Q: A proline in a target loop sits in the middle of this site, with a nanobody modelled against it. The target is a TrmB N-terminal domain-containing transcription regulator from a Candidatus Lokiarchaeota archaeon.

The target sequence is: MQQDLRSFSYKGRGSFEPNVDIKEFLFQIIEKSGPITRGEIKELTNIPRTTIYDTIVKLILMKKIKKFTVSNKKRGRPKVYYKIIK

The starting nanobody is: QVQLQESGGGLVQAGGSLRLSCAASEHTDNFNQLGWFRQAPGKEREFVAAIRRIDGRTYYADSVKGRFTISRDNAKRTQYLQMSSLKPEDTAVYYCAARVGYLFSSDPDDYDYWGQGTQVTVSS

Predicted starting complex, target first:
């Protein structure tokens, strides 16, 4: 499923209107690859960043995923990661 | 917070083998990559190997490729570095490190958790 969804992204769309539920798709990415950042999701899927952000907000509100930060460096901004709620 | 503990270091003759172990205090789904770095006296910490949790993909520094093998045992929350055909140039303190992020990195600054290190000394 993950490989089929990955090949279906921008290059592999095979229908006039895609039937992919973006929330379910991103949930599966986060489930498989999490902890993961928004930048990493963009790299994997090439979905626009605003769509990624809006979808993540919905998934958080639905209590399907959570965010956390890792701050182990003396300088620099902590990175924000997402993972599923088990 | 993740705690990492290395073991298996020691003294070995050139051409010999050692296996390093790294035990993690948390389940492996709390980070995407476990790696090994090493630091010889007077040198900077350098990347040795990494393994990605989700697909088992491995990455090696050119200097160890073909001689070292990284692996993991999910049931024991343990990662291993099998070192073979050891050379005096492999002498260093070896550090286990963990990276939360999904994409590969060989930069020590991108690793979030570190062990205390274990000494490996290869005599000629």

How do they meet?

A: All structures and outcomes here are computed, not measured, so real binding may differ. Numbering runs sequentially along each chain, without an antibody scheme.

The proline is target Pro35. In the nanobody's CDR3 loop, Val100 rests against it and target Phe68, Val70 and Tyr81. Binder Tyr102 lies on target Ser33, Ile36 and Leu44. Target Glu40 forms a salt bridge with binder Arg99 and hydrogen bonds with the backbone of binder Tyr102 and Leu103. Each round changes the reference, meaning the best nanobody so far.

Q: In what direction, if any, would p.Gly101Leu, p.Tyr102Val and p.Asp110Gly move binding?

A: Downward, by prediction, with no reliable pose. Valine may cover less of target Ile36 and Leu44 than tyrosine does, while leucine may crowd the spot where glycine grazes target Pro35.

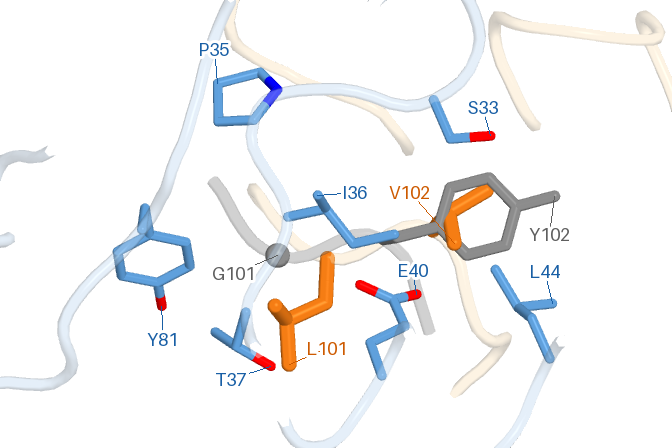
The changes p.Tyr102Val and p.Gly101Leu near target Pro35, Ile36 and Leu44, with old side chains gray, new ones orange and target residues blue. Dashes in these pictures mark polar contacts in a single prediction; the text goes by what most predictions agree on, which may be fewer bonds.

Q: What are p.Asp29Phe, p.Leu103His and p.Tyr111Phe likely to do to binding?

A: Likely diminish it, and the model finds no convincing placement. Phenylalanine cannot keep the CDR1 aspartate's salt bridge to target Lys86, and polar histidine may fit less well than leucine along target Glu40 and Glu43.

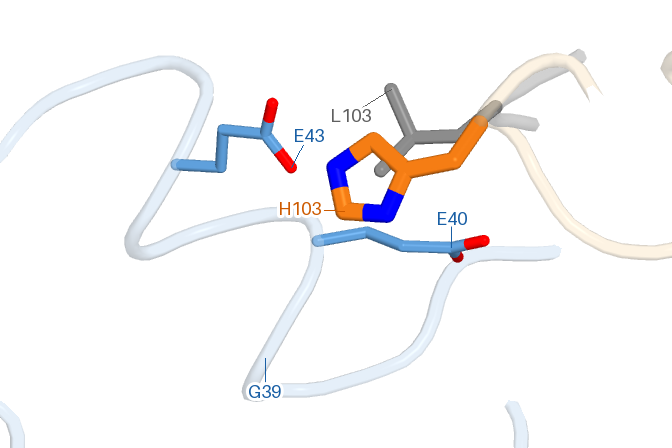
The change p.Leu103His beside target Glu40 and Glu43.

Q: Is binding better after p.Arg53Lys, p.Tyr102Leu and p.Leu103Arg, or not?

A: Not. It's predicted to be worse. In CDR2, Arg53 hydrogen-bonds to the backbone of target Gly34, which shorter lysine might miss. Arginine at 103 looks suited to the nearby target glutamates, but no dependable pose supports that pairing.

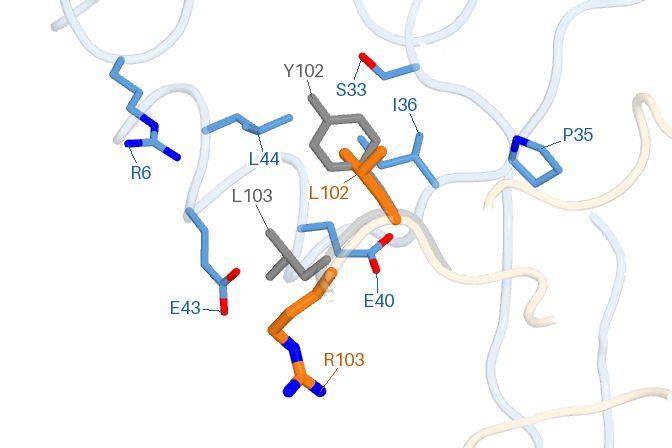
The changes p.Tyr102Leu and p.Leu103Arg near target Ile36, Glu40 and Glu43.

Q: Which way would p.Arg53Lys and p.Tyr102Leu move binding alongside p.Asp109Tyr?

A: Downward in the model, with the placement unresolved. Binder Asp109 has no steady contact to lose, so suspicion falls on the two changes shared with the previous round, though neither is isolated.

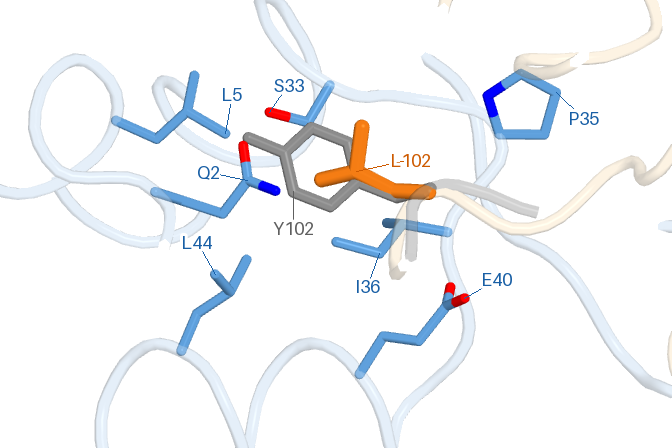
The change p.Tyr102Leu near target Ser33, Ile36 and Leu44.

Q: What should I expect from p.Arg53Lys, p.Gly101Glu and p.Asp110Pro?

A: Weaker predicted binding and an uncertain pose. Glutamate at 101 would bring negative charge close to target Glu40, and proline could restrict how CDR3 bends.

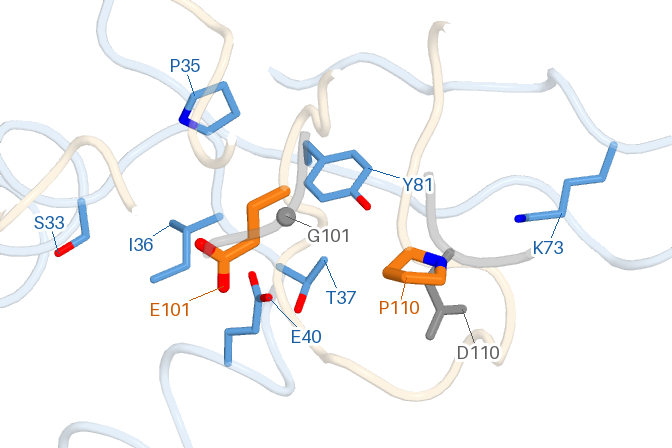
The changes p.Gly101Glu and p.Asp110Pro laid onto the reference pose, with target Pro35, Glu40 and Lys73.

Q: Is binding better with p.Asn32Tyr, p.Gly101Pro and p.Tyr102Ile?

A: No, it's computed to be worse, without a settled pose. Binder Asn32 hydrogen-bonds to the backbone of target Ser33 and Pro35, and tyrosine lacks its amide. Proline next to branched isoleucine might also distort the stretch of backbone that holds target Glu40.

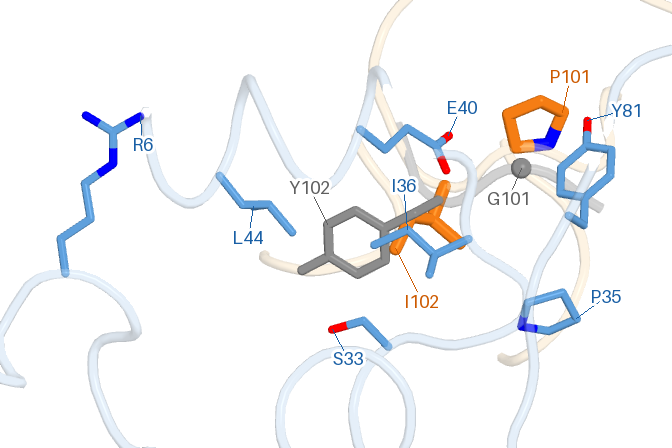
The changes p.Tyr102Ile and p.Gly101Pro near target Pro35, Ile36 and Glu40.

Q: Where would p.Arg53Lys, p.Gly101Ala and p.Tyr111Leu take binding?

A: Downward, the prediction says, with no trustworthy arrangement. Even alanine may be awkward where glycine skims target Pro35, Glu40 and Tyr81, but either companion change could be responsible.

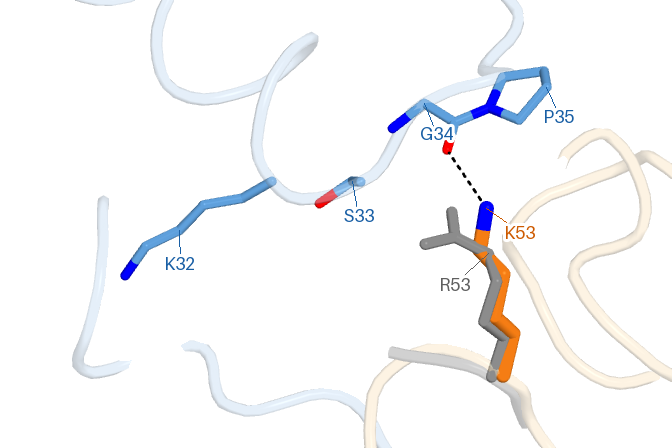
The change p.Arg53Lys beside target Ser33, Gly34 and Pro35.

Q: What are p.Asp55Asn, p.Val100Lys and p.Asp109Glu likely to do?

A: Likely diminish binding, and the modelled pose is unreliable. Neither aspartate holds the target steadily. Binder Val100, however, occupies a largely hydrophobic patch, where burying lysine's charge would probably be costly.

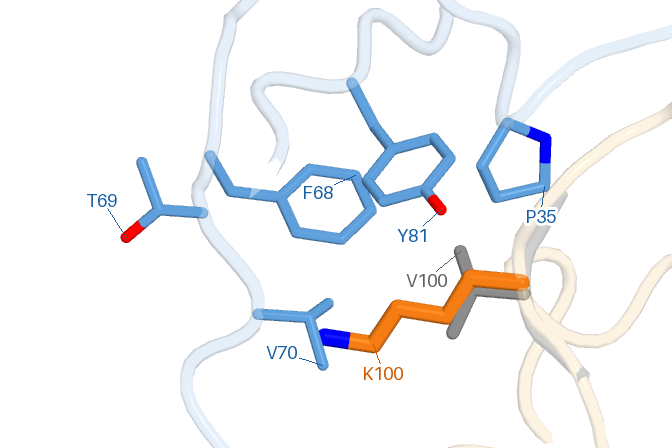
The change p.Val100Lys laid onto the reference pose, with target Pro35, Phe68, Val70 and Tyr81.

Q: Do p.Val100His, p.Gly101Lys and p.Tyr102Lys improve binding, or not?

A: Not. Predicted binding is worse, and no clear pose emerges. These put polar or charged groups along the nanobody's main packing segment, plausibly a poor match for target Phe68, Ile36 and Leu44.

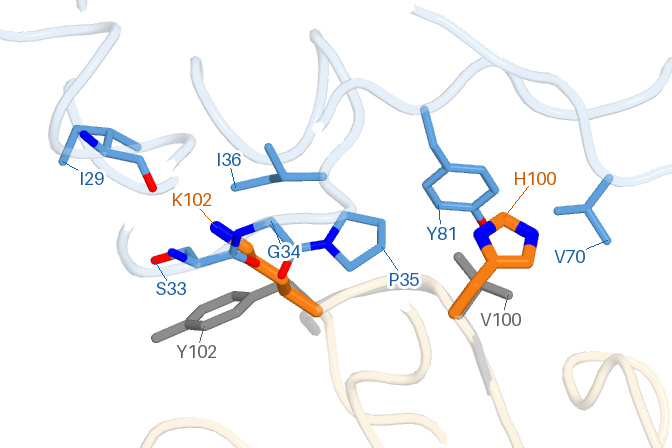
The changes p.Tyr102Lys and p.Val100His laid onto the reference pose, with target Pro35, Ile36 and Tyr81.

Q: In what direction would p.Arg53Pro, p.Tyr102Val and p.Leu103Ile move binding?

A: Downward, as computed, with the placement in doubt. Proline cannot supply arginine's hydrogen bond to target Gly34. Valine and isoleucine branch close to the backbone, which may hinder its approach to target Glu40.

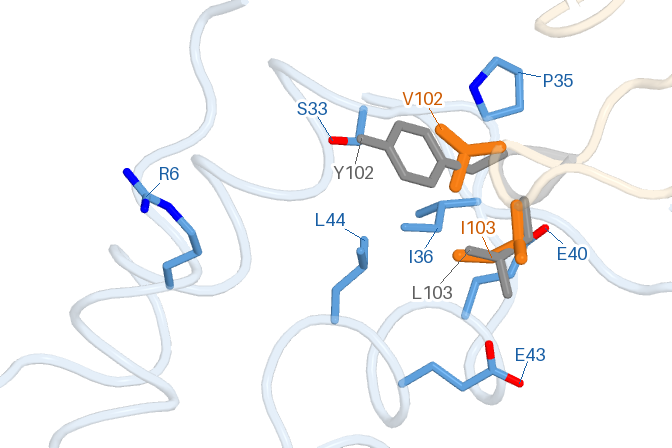
The changes p.Tyr102Val and p.Leu103Ile near target Ile36, Glu40 and Leu44.

Q: What's the likely effect of p.Phe31Ser, p.Asn32Leu and p.Leu103Ile?

A: Diminished binding is expected, with no firm pose. Leucine's side chain cannot replace asparagine's hydrogen bonds to the target backbone. Binder Phe31 only brushes target Pro35, though its ring might support the shape of CDR1.

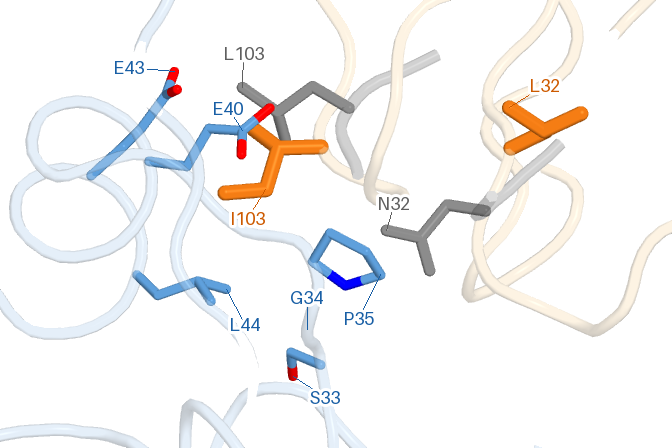
The changes p.Leu103Ile and p.Asn32Leu near target Ser33, Pro35 and Glu40.

Q: Is binding better after p.Phe31Ser, p.Gly101Pro and p.Leu103Phe?

A: No, it's worse in the model, which cannot place this variant securely. Stiffening position 101 and enlarging 103 could disturb the fit around target Glu40. The starting nanobody remains the reference.

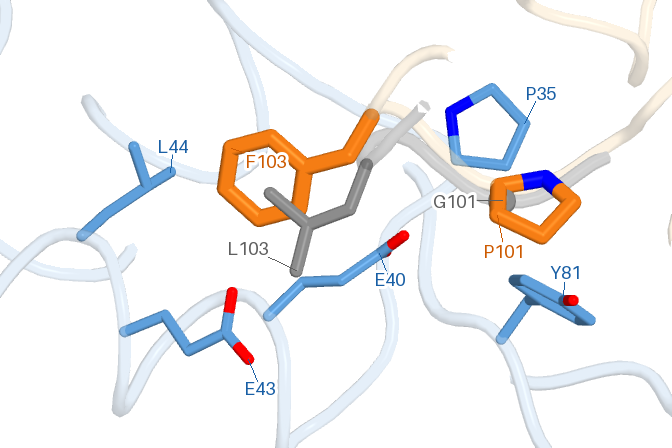
The changes p.Leu103Phe and p.Gly101Pro near target Pro35, Glu40 and Glu43.

Q: Which way, if any, would p.Asn32Tyr, p.Tyr102Gln and p.Ser106Lys move binding?

A: Upward, by prediction, and all three enter the reference. The pose shifts. Binder Gln102 gives up tyrosine's contacts with target Ile36, Glu40 and Leu44, stays against target Ser33, and hydrogen-bonds to the backbone of target Lys32 and Gly34. Its own backbone pairs with that of target Pro35. An amide can both donate and accept hydrogen bonds, which plausibly suits this exposed loop. Binder Tyr32 leans on target Pro35 in place of asparagine's hydrogen bonds, while position 106 has no steady partner before or after.

Elsewhere, binder Leu103 gains packing against target Ser33 and Ile36, and binder Asp112 hydrogen-bonds to target Tyr81. The hydrogen bonds from binder Asn30, Arg53 and Leu103 to target Lys83, Gly34 and Glu40, respectively, disappear. No single change can take the credit.

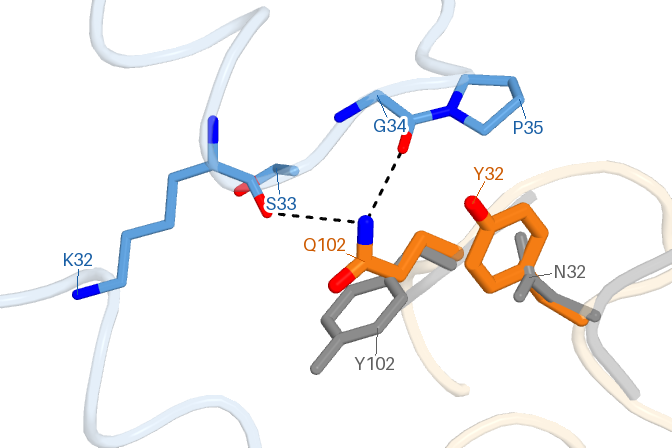
The changes p.Tyr102Gln and p.Asn32Tyr beside target Lys32 through Pro35, with the old binder laid onto the new pose.

Q: What are p.Thr28Leu, p.Asn30Ser and p.Asp109Glu likely to do to binding?

A: Likely enhance it, according to the model, so they carry forward. Binder positions 28 and 30 have no steady contact either way, and 109 goes from grazing target Lys74 and Lys79 to grazing target Arg75 and Lys79. These contacts don't explain the gain.

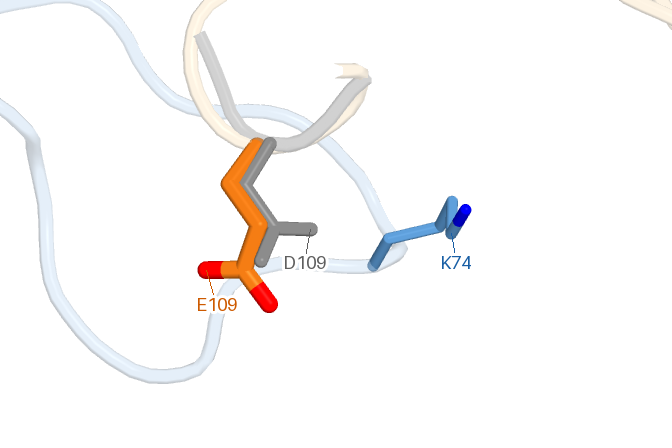
The change p.Asp109Glu near target Lys74.

Q: Is binding better after p.Tyr32Pro, p.Tyr111Asp and p.Tyr113Trp, or not?

A: Not. It's predicted to be far worse, with no credible pose. Binder Tyr32 rests on target Pro35, binder Tyr113 rests on target Val70, and binder Tyr111 skims target Asn72 and Arg75. Removing two rings and enlarging another may upset both regions at once.

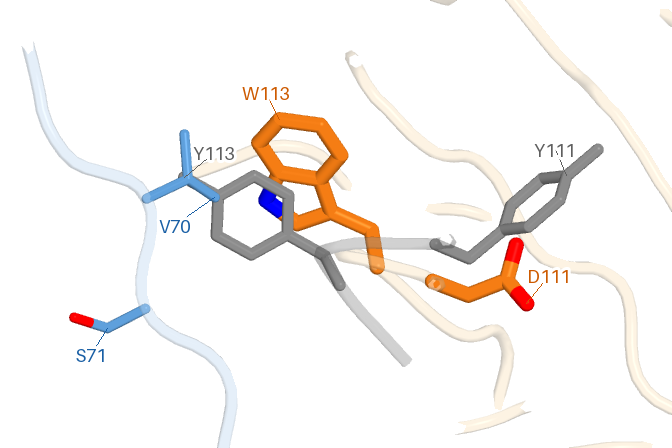
The changes p.Tyr111Asp and p.Tyr113Trp near target Val70 and Ser71.

Q: In what direction would p.Gln102Val, p.Leu103Ser and p.Tyr113Phe move binding?

A: Sharply downward in the prediction, leaving the pose undetermined. Valine lacks glutamine's hydrogen-bonding amide, and serine is probably too small to replace leucine against target Ser33, Ile36, Glu40 and Leu44. The lost hydroxyl at 113 can't be judged separately.

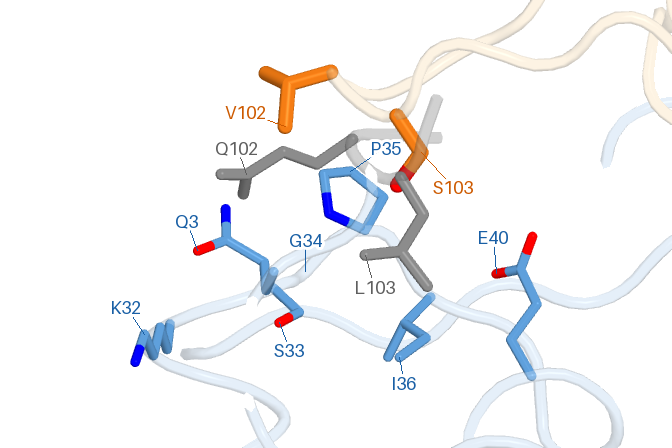
The changes p.Gln102Val and p.Leu103Ser laid onto the reference pose, with target Lys32 through Ile36 and Glu40.

Q: What would p.Val100Lys, p.Gly101Leu and p.Gln102Gly probably do?

A: Greatly diminish predicted binding, with no dependable placement. Lysine brings charge toward target Phe68 and Tyr81, leucine adds bulk beside target Pro35, and glycine removes the side chain that reaches the target's backbone. Any of these could contribute.

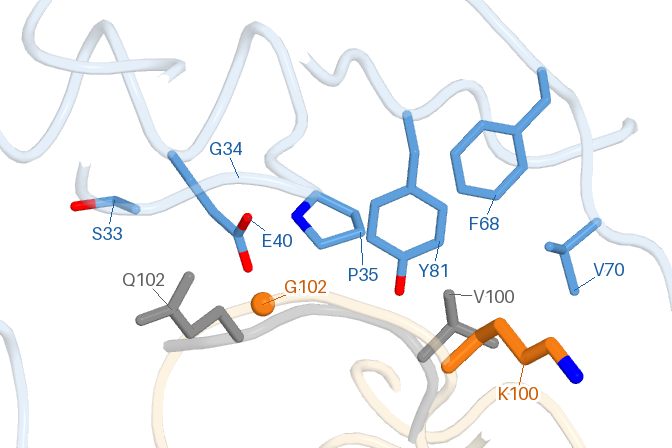
The changes p.Gln102Gly and p.Val100Lys laid onto the reference pose, with target Gly34, Pro35, Phe68 and Tyr81.

Q: Is binding better after p.Arg53Lys, p.Asp55Asn and p.Ser105His?

A: Better, yes, as modelled, and this becomes the reference. Binder His105 hydrogen-bonds to target Glu40, where the shorter serine has no steady contact. Binder Arg99 gains a hydrogen bond to target Tyr81, while binder Val100 loses its packing against target Pro35.

Histidine is the plausible contributor, though it isn't isolated. Binder positions 53 and 55 hold nothing steadily before or after, so lysine may be tolerated here because arginine's bond to target Gly34 is already gone.

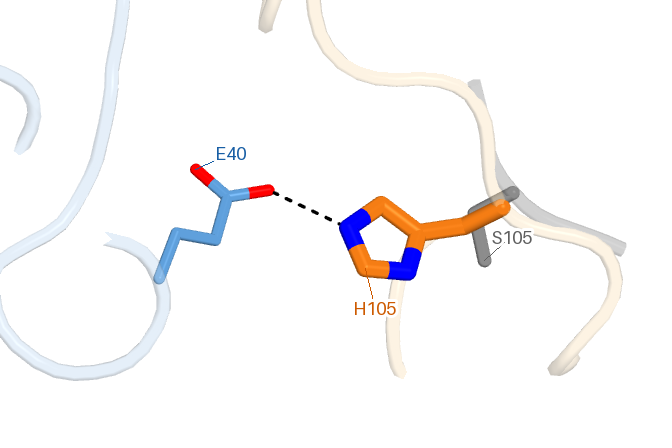
The change p.Ser105His beside target Glu40.

Q: In what direction, if any, would p.Tyr32Asn, p.Gln102Tyr and p.Glu109Asp move binding?

A: No clear direction. Predicted binding stays about the same, and the reference stands. Binder Asn32 only brushes target Pro35, where tyrosine packs. Binder Tyr102 loses glutamine's hydrogen bonds to target Lys32 and Gly34, but lies against target Ser33 and Gly34 and keeps the backbone pairing with target Pro35. At binder position 109, a backbone hydrogen bond to target Arg75 gives way to a salt bridge with it and a backbone hydrogen bond to target Lys79.

All three restore starting residues. Gains may offset losses, or the rest of the nanobody may now support this pose with either set.

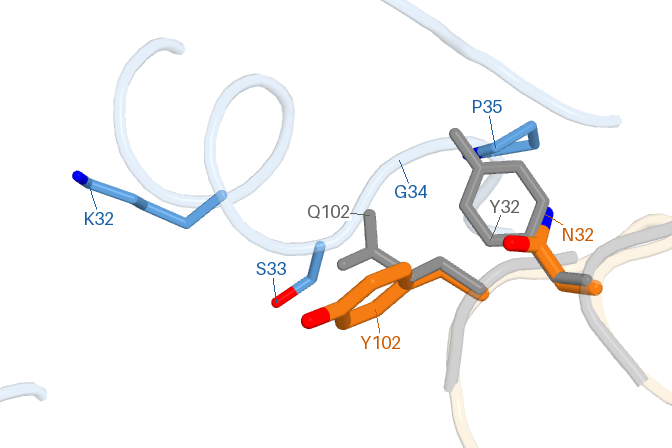
The changes p.Gln102Tyr and p.Tyr32Asn beside target Lys32 through Pro35.

Q: Which design is best overall?

A: The one carrying p.Thr28Leu, p.Asn30Ser, p.Asn32Tyr, p.Arg53Lys, p.Asp55Asn, p.Tyr102Gln, p.Ser105His, p.Ser106Lys and p.Asp109Glu. It is predicted to be far better than the start, with moderate confidence in its interface.

Its sequence is: QVQLQESGGGLVQAGGSLRLSCAASEHLDSFYQLGWFRQAPGKEREFVAAIRKINGRTYYADSVKGRFTISRDNAKRTQYLQMSSLKPEDTAVYYCAARVGQLFHKDPEDYDYWGQGTQVTVSS

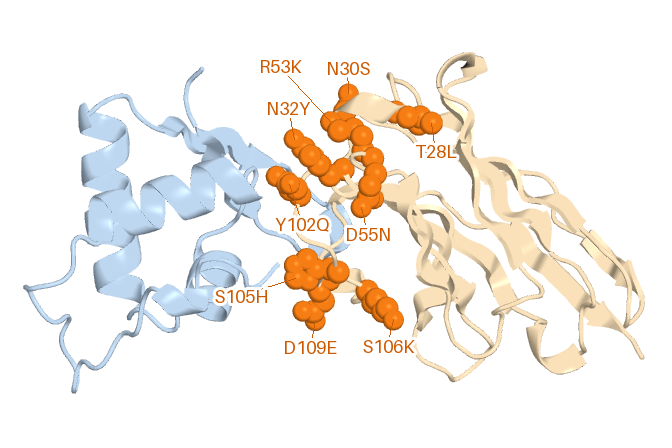
The whole final complex, with the target pale blue, the binder pale orange and side chains that differ from the start as orange spheres.

Q: So what does this target want from a binder?

A: The predictions favor an interface carried mainly by CDR3. Hydrophobic binder Val100 meets target Phe68 and Tyr81, and binder Leu103 covers target Ile36 and Leu44. Binder position 102 pairs its backbone with target Pro35, with glutamine or, in the setting tried, tyrosine. Binder Tyr32 and Tyr113 add rings against target Pro35 and Val70, respectively.

Around that core, they favor complementary polar groups: binder Arg99 and His105 for target Glu40, and binder Asp112 for target Lys79 and Tyr81. The binder's backbone from 109 to 112 holds target Asn72, Arg75 and Lys79. Like charges remain as possible weak spots, with binder Arg45 near target Lys74 and binder Arg99 near target Lys79.

They disfavor designs with lysine or histidine at 100, replacements for Gly101 or Leu103, or aliphatic residues, lysine or glycine at 102. Because every change comes with others, these are patterns across combinations, and none is established for a residue alone.